Client: The target is the plasmid-encoded bacterial toxin Txe: MIEIFWGDYFKKRYKKWFQKNQNLANIFEMRVTEFSTNPFNPVLKTHSLSGRLSGCWAFRINYKFRIIFRFLDENKTKVQLIDIGSHGEVY

The starting nanobody, numbered sequentially along its chain, is: DVQLVESGGGLVQPGGSLRLSCAASGRTSSIYTMGWFRQAPGKEREFVVAINTLGLKLDAVSLEGRFTISRDNAKNTVYLQINSLRPEDTAVYYCASSTRRGIFRFVEPEYVDYWGQGTLVTVSS

Computed backbone of the complex, before any changes:
């Protein structure tokens, strides 16, 4: 499984998101667990980003919400979570 | 209902490594998340790393991956491997566990159900 790193910015974004979306907490943990097992599982729709988010990637929690992240190593065994939200909130 | 006992703390030199252990006893089948926090002198207790029953690991990015959690389910024990030790890593290290789901809430001390008594790590300056 890959290791998930989070910092103060993502911690703040997650707390705000969770306060509004408590009903999605179990789905969130399930999706991050699936991501850590296989980040390219087709269900997650993991893809690289361009433009101002070049170097970052995204995967979906559900139809509305996604997580922005980056890989920390060449072997893709460690990731940093950067942001969470809907399409308009994170892109 | 759950007792956590840390061991392995001590005095080390900068750049060194240390391995902490936390043995759980009691109602260990109820544990969902185990992990480590630390408290430096004059600071609040802060999250270091955690692992849940599904094997998901969560690390504080500020610690730059120098802290690695592992689990031995047969012994109900988690380990913390600390590498490239720095003077600012001097702290009391606490084992922590929770019976509640939500490893991402575990990063807040108020969501911890059981604490160990702590083990001191001192990195000489």
């Amino acid at each position: 499984m890959i290791e998930i790193f989070w910092g103060d910015y993502f911690k703040k974004r997650y707390k705000k998101w969770f306060q509004k979306n408590q009903n999605l907490a179990n789905i969130f943990e399930m999706r991050v667990t699936e991501f850590s097992t296989n980040p390219f599982n087709p269900v997650l729709k993991t893809h690289s980003l361009s433009g101002r988010l070049s170097g970052c990637w995204a995967f979906r929690i559900n139809y509305k919400f996604r997580i922005i992240f980056r890989f920390l190593d060449e072997n893709k065994t460690k990731v940093q979570l950067i942001d969470i939200g809907s399409h308009g909130e994170v892109y | 209902d759950v007792q956590l006992v840390e061991s392995g703390g001590g005095l080390v030199q900068p750049g060194g490594s240390l391995r902490l252990s936390c043995a759980a006893s009691g109602r260990t089948s109820s544990i969902y998340t185990m992990g480590w926090f630390r408290q430096a002198p004059g600071k609040e207790r802060e999250f270091v790393v955690a692992i849940n029953t599904l094997g998901l690991k969560l690390d504080a990015v500020s610690l730059e991956g120098r802290f690695t959690i592992s689990r031995d389910n047969a012994k109900n024990t988690v380990y913390l491997q600390i590498n490239s030790l720095r003077p600012e890593d001097t702290a009391v290290y606490y084992c922590a566990s929770s019976t509640r789901r939500g490893i991402f809430r575990f990063v807040e001390p108020e969501y911890v159900d059981y604490w160990g008594q702590g083990t001191l790590v001192t990195v000489s300056s």

Consultant: All structures and binding outcomes here are computational estimates, and none has been measured.

Client: In the first trial, does V to R at position 107 give the nanobody better affinity?

Consultant: No, far poorer predicted affinity. The binder's V107, in CDR3, rests against target W6, and with arginine there is no reliable binding pose. A long, positive side chain probably suits neither that ring nor the target's nearby K11.

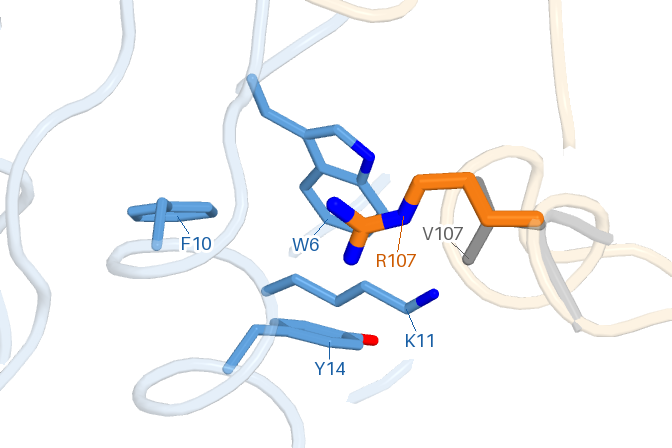
V to R at position 107, overlaid on the earlier pose, with the old side chain gray, the new one orange and target W6, F10, K11 and Y14 blue. Dashes in these pictures mark polar contacts in a single prediction; the text goes by what most predictions agree on, which may be fewer bonds.

Client: What is your verdict on Y to S at position 32 together with V to K at position 107?

Consultant: A large hindrance, by prediction. The binder's Y32, in CDR1, hydrogen-bonds to target E29, but this variant has no dependable pose. Another positive charge at 107 is suspect, though the pairing prevents assigning blame.

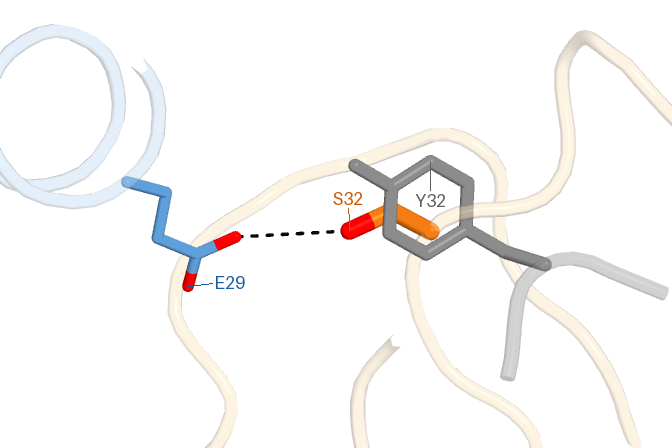
Y to S at position 32, with target E29.

Client: Is K to I at position 57 likely to hurt the interaction?

Consultant: No, the predicted interaction stays about the same, so the baseline stands. This CDR2 residue hydrogen-bonds to target I4 through its backbone, which isoleucine does equally. Its added contact with target E3 brings no evident gain.

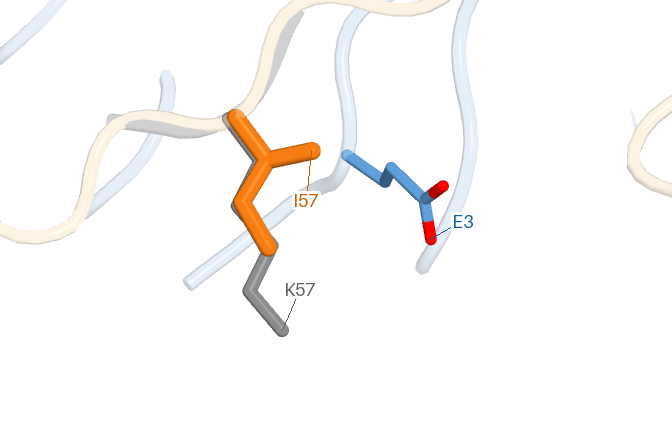
K to I at position 57, with target E3.

Client: Is binding preserved with F to T at position 104?

Consultant: No, predicted binding is reduced. The binder's F104, in CDR3, nestles among target W6, Y14, F28 and V32. Threonine keeps W6 and F28 and hydrogen-bonds to Y14 and E29, but loses V32. Binder Y32 and N52 also lose their bonds to E29, and L56 leaves V32. New polar bonds apparently cannot replace a large hydrophobic ring.

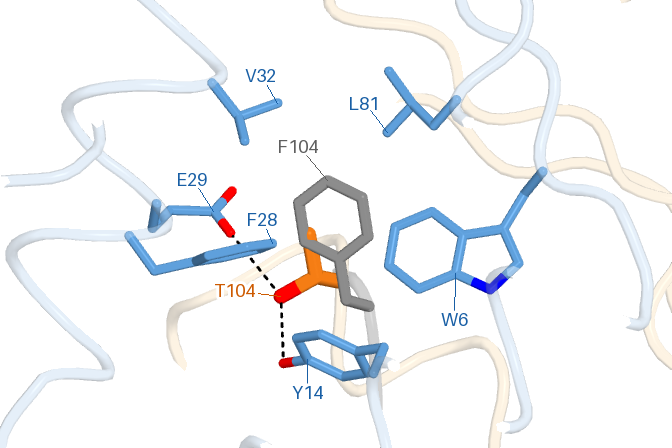
F to T at position 104, among target W6, Y14, F28, E29, V32 and L81.

Client: Does L to N at position 58 improve affinity?

Consultant: No, predicted affinity is far poorer. The binder's L58, in CDR2, lies against target I4 and W6. Asparagine makes no lasting contact and the nanobody adopts a different pose, suggesting that leucine's hydrophobic contact anchors the loop.

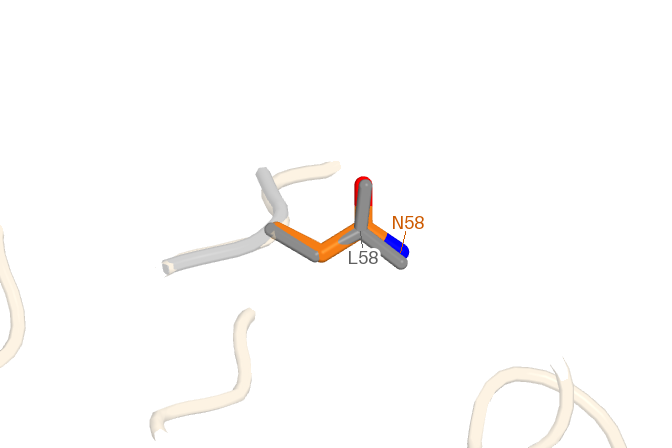
L to N at position 58, with the old binder overlaid on the new pose.

Client: Do L to K at position 54 and T to L at position 99 help or hinder together?

Consultant: They help in the prediction, and this becomes the baseline. In CDR2, L54 leans on target T33, whereas K54 only grazes M1. Position 99, in CDR3, has no persistent target contact either way. The contacts don't explain the gain, and neither change can take the credit alone.

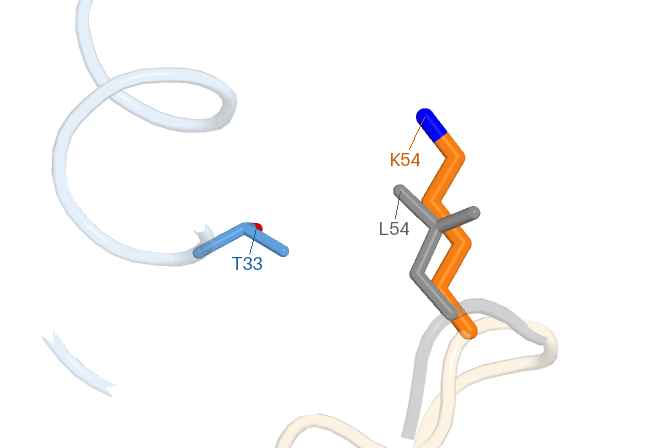
L to K at position 54, with target T33.

Client: Would Y to H at position 32 hurt?

Consultant: No, predicted binding stays much the same, and the baseline holds. Histidine gives up the hydrogen bond to target E29 and only brushes it, while binder D59 gains contact with target E3. The tyrosine's bond seems dispensable.

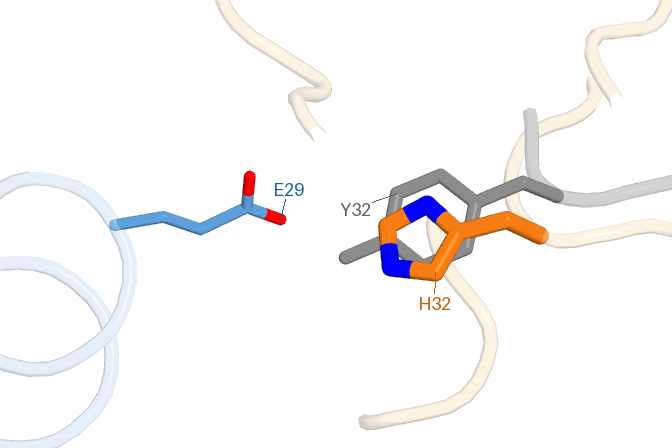
Y to H at position 32, with target E29.

Client: Does binding survive L to D at position 58?

Consultant: No, it is predicted to fall sharply, with no credible pose. Burying a charge against target I4 and W6, where leucine sits, would probably be costly.

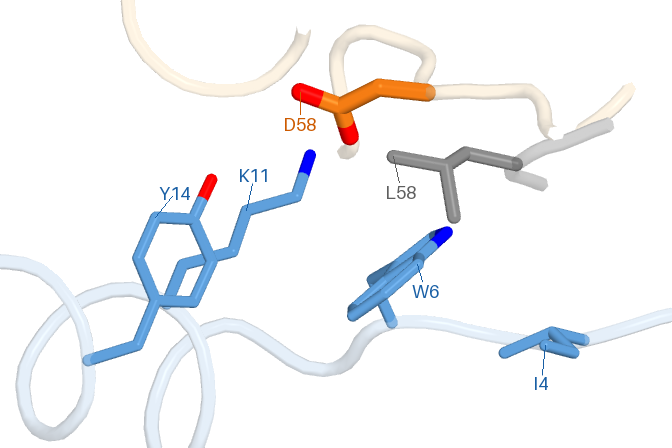
L to D at position 58, with target I4, W6, K11 and Y14.

Client: Does K to R at position 54 raise affinity?

Consultant: No, predicted affinity is about equal, so lysine stays. Lysine skims target M1, and arginine skims M1 and T33. Both keep a positive charge at what looks like the rim of the interface.

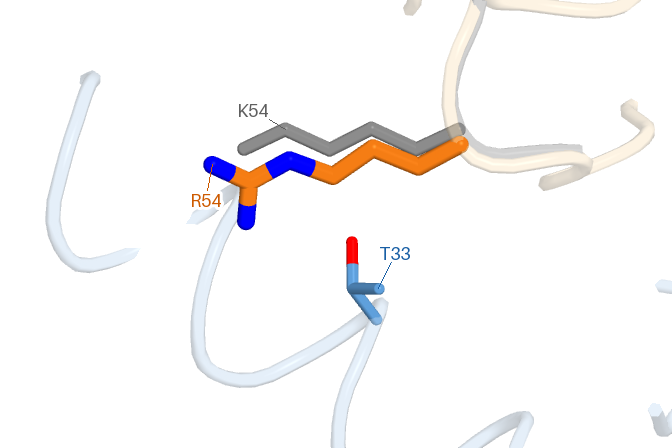
K to R at position 54, with target T33.

Client: Is L to R at position 99 a help or a hindrance?

Consultant: Neither, really, in the prediction, so leucine stays. Neither side chain holds a contact with the target, which may be why such different chemistry is tolerated.

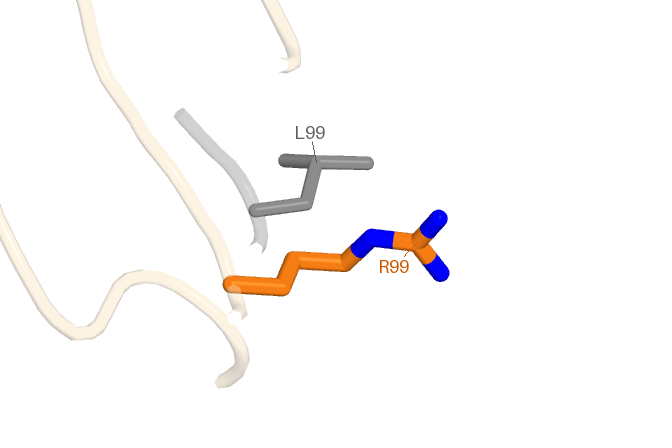
L to R at position 99.

Client: Is F to I at position 104 likely to harm the interaction?

Consultant: Yes, it is predicted to hurt. Isoleucine still meets target W6, Y14 and F28, but not V32. Binder G102 loses its backbone bond to E29 and E108 its close fit against K11, although D59 gains contact with E3. Hydrophobicity alone seems insufficient without the ring's size and shape.

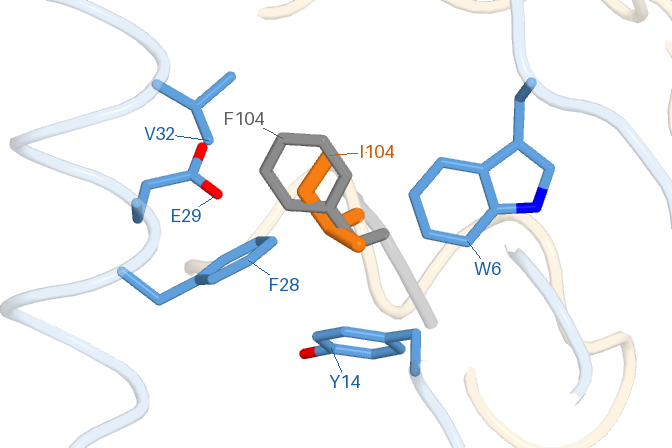
F to I at position 104, among target W6, Y14, F28, E29 and V32.

Client: Is binding retained with F to N at position 104?

Consultant: No, predicted binding is greatly reduced, and no trustworthy pose emerges. A small polar amide is presumably a poor match for the largely aromatic pocket that phenylalanine fills.

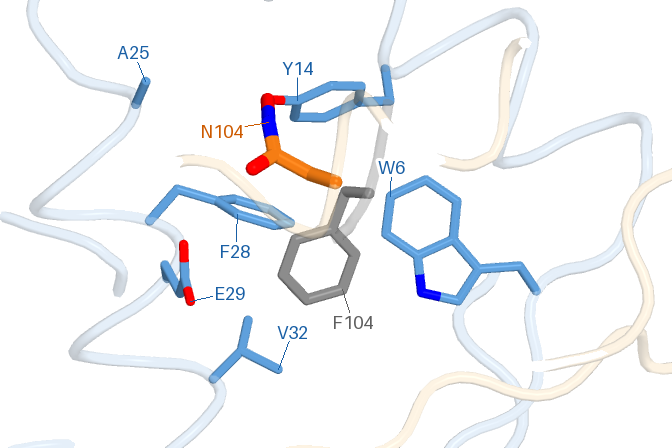
F to N at position 104, with target W6, Y14, A25, F28, E29 and V32.

Client: Does E to D at position 108 give better affinity?

Consultant: No, about equal predicted affinity, so glutamate stays. In the baseline this CDR3 residue forms a salt bridge with target K11, while the shorter aspartate pairs with K15. Either lysine appears to serve as a partner.

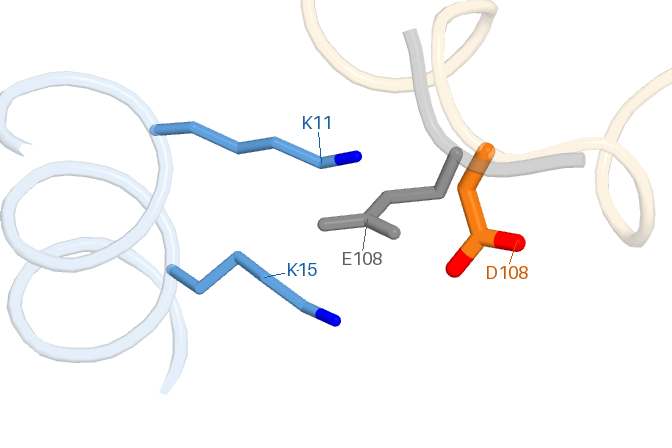
E to D at position 108, with target K11 and K15.

Client: What is the verdict on N to D at position 52?

Consultant: Neither help nor hindrance is predicted, and asparagine stays. The binder's N52, in CDR2, hydrogen-bonds to target E29. Aspartate cannot donate that bond and has no regular contact, so the bond probably contributes little.

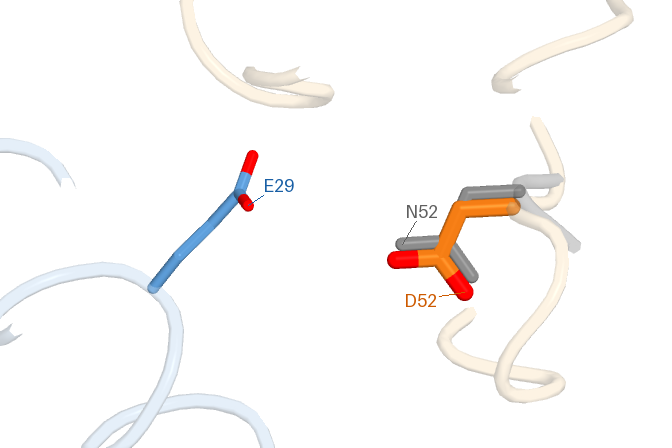
N to D at position 52, with target E29.

Client: Would L to Q at position 58 damage the interaction?

Consultant: Yes, severely, according to the prediction, which finds no convincing pose. Glutamine is longer than asparagine or aspartate but still polar, reinforcing the inference that target I4 and W6 need a hydrophobic partner.

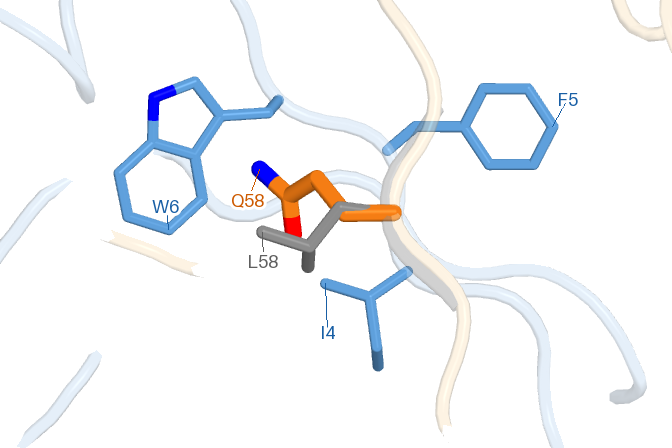
L to Q at position 58, overlaid on the earlier pose, with target I4, F5 and W6.

Client: Is binding preserved with D to G at position 59?

Consultant: Preserved and improved, by prediction, making this the baseline. The binder's D59, in CDR2, touches target F5 and puts its negative charge near target E3. Glycine keeps the backbone hydrogen bonds to I4 and W6 of that strand. Relief of charge repulsion may outweigh losing the F5 contact, binder V61's contact with G7 and G102's bond to E29.

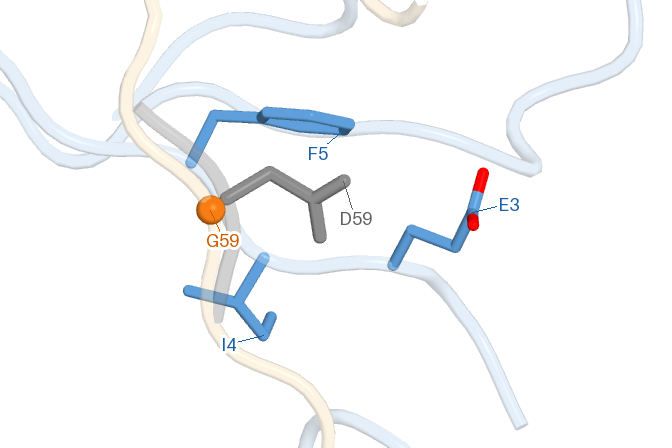
D to G at position 59, with target E3, I4 and F5.

Client: Does V to P at position 107 improve affinity?

Consultant: Yes, predicted affinity is better, and proline joins the baseline. Valine here touches target W6 and K11, and proline keeps only W6. Meanwhile binder F104 reaches target L81, and R105 settles against Y14. A compact, uncharged ring may stiffen CDR3 in a shape that seats these neighbors well.

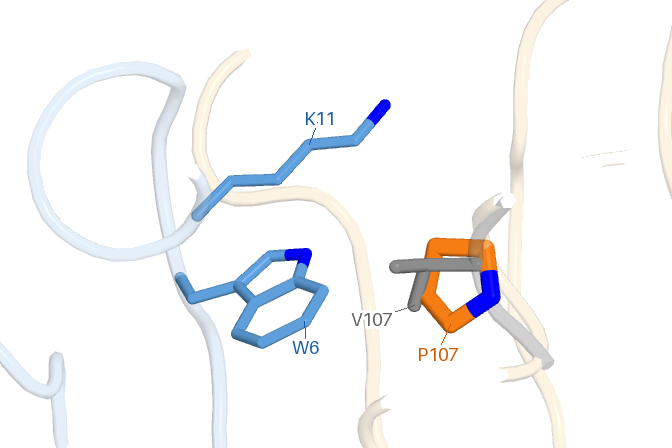
V to P at position 107, with target W6 and K11.

Client: How do you judge L to I at position 56 with G to V at position 59?

Consultant: A predicted hindrance, so neither is kept. In CDR2, I56 adds target T33 to leucine's contact with V32, and V59 keeps the backbone bonds while adding F5. Binder V61 and F104 gain contacts too, but I103 loses its backbone bond to target E29. The branched side chains may strain the loop, though their effects cannot be separated.

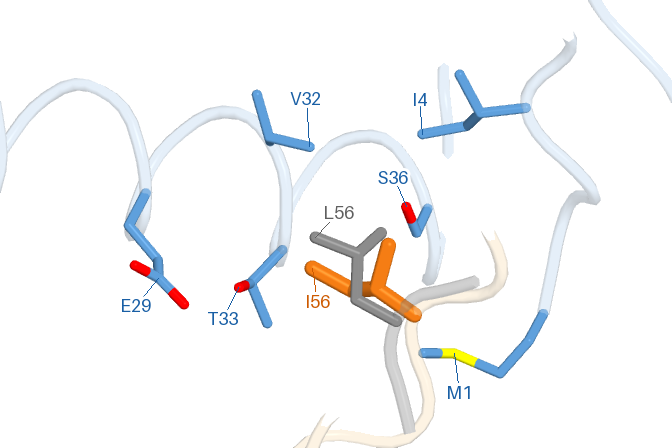
L to I at position 56, with target M1, I4, E29, V32, T33 and S36.

Client: Are K to H at position 57 and G to L at position 59 likely to hurt together?

Consultant: Yes, the model expects weaker binding, and the baseline remains. H57 makes a backbone bond to target I4, which K57 only grazes in this baseline. L59 keeps the backbone bonds and adds contact with E3 and F5. Binder V61 gains target G7, and F104 gains E29 but loses L81. Bulk at 59 may shift the fit, but histidine could also be responsible.

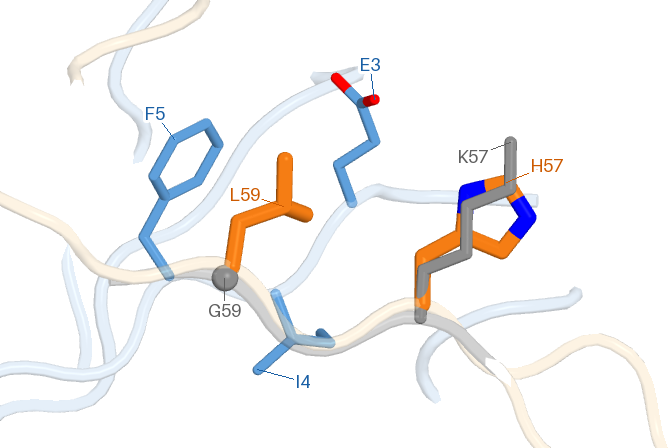
G to L at position 59 and K to H at position 57, with target E3, I4 and F5.

Client: Which design is best overall?

Consultant: The one carrying K54, G59, L99 and P107. It has a confidently modelled interface and is predicted to bind far better than the start: DVQLVESGGGLVQPGGSLRLSCAASGRTSSIYTMGWFRQAPGKEREFVVAINTKGLKLGAVSLEGRFTISRDNAKNTVYLQINSLRPEDTAVYYCASSLRRGIFRFPEPEYVDYWGQGTLVTVSS

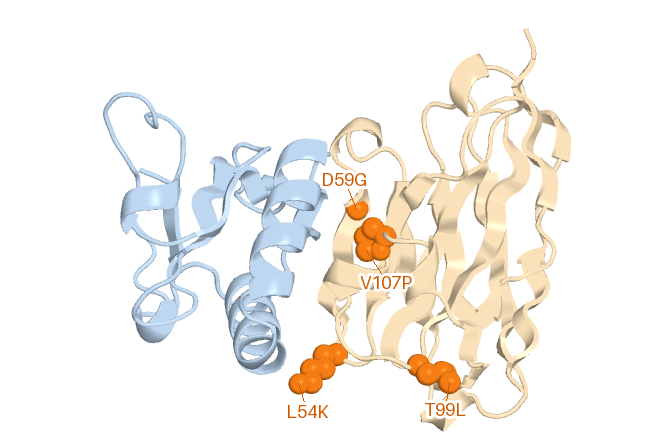
The final complex, with the target pale blue, the binder pale orange and side chains that differ from the start as orange spheres.

Client: What does this target want from a binder?

Consultant: The predictions favor backbone pairing with the target's I4 to W6 strand, through binder G59 and V61, and hydrophobic contact around target W6. They favor leucine at binder position 58, a large aromatic side chain at 104 reaching target Y14, F28, V32 and L81, and a compact nonpolar residue at 107, with proline the best tried. Glycine is preferred at 59, near target E3.

Binder L56 against target V32, R105 against Y14 and F18, and the backbone bonds from G102 and I103 to E29 complete the modelled interface, though their individual worth is untested. Positions 32, 52, 54, 57, 99 and 108 each tolerate a substitution.

The predictions argue against polar residues at 58, smaller ones at 104, positive charge at 107 and, less certainly, acidic or bulky side chains at 59. Extra contacts alone do not reliably improve predicted binding.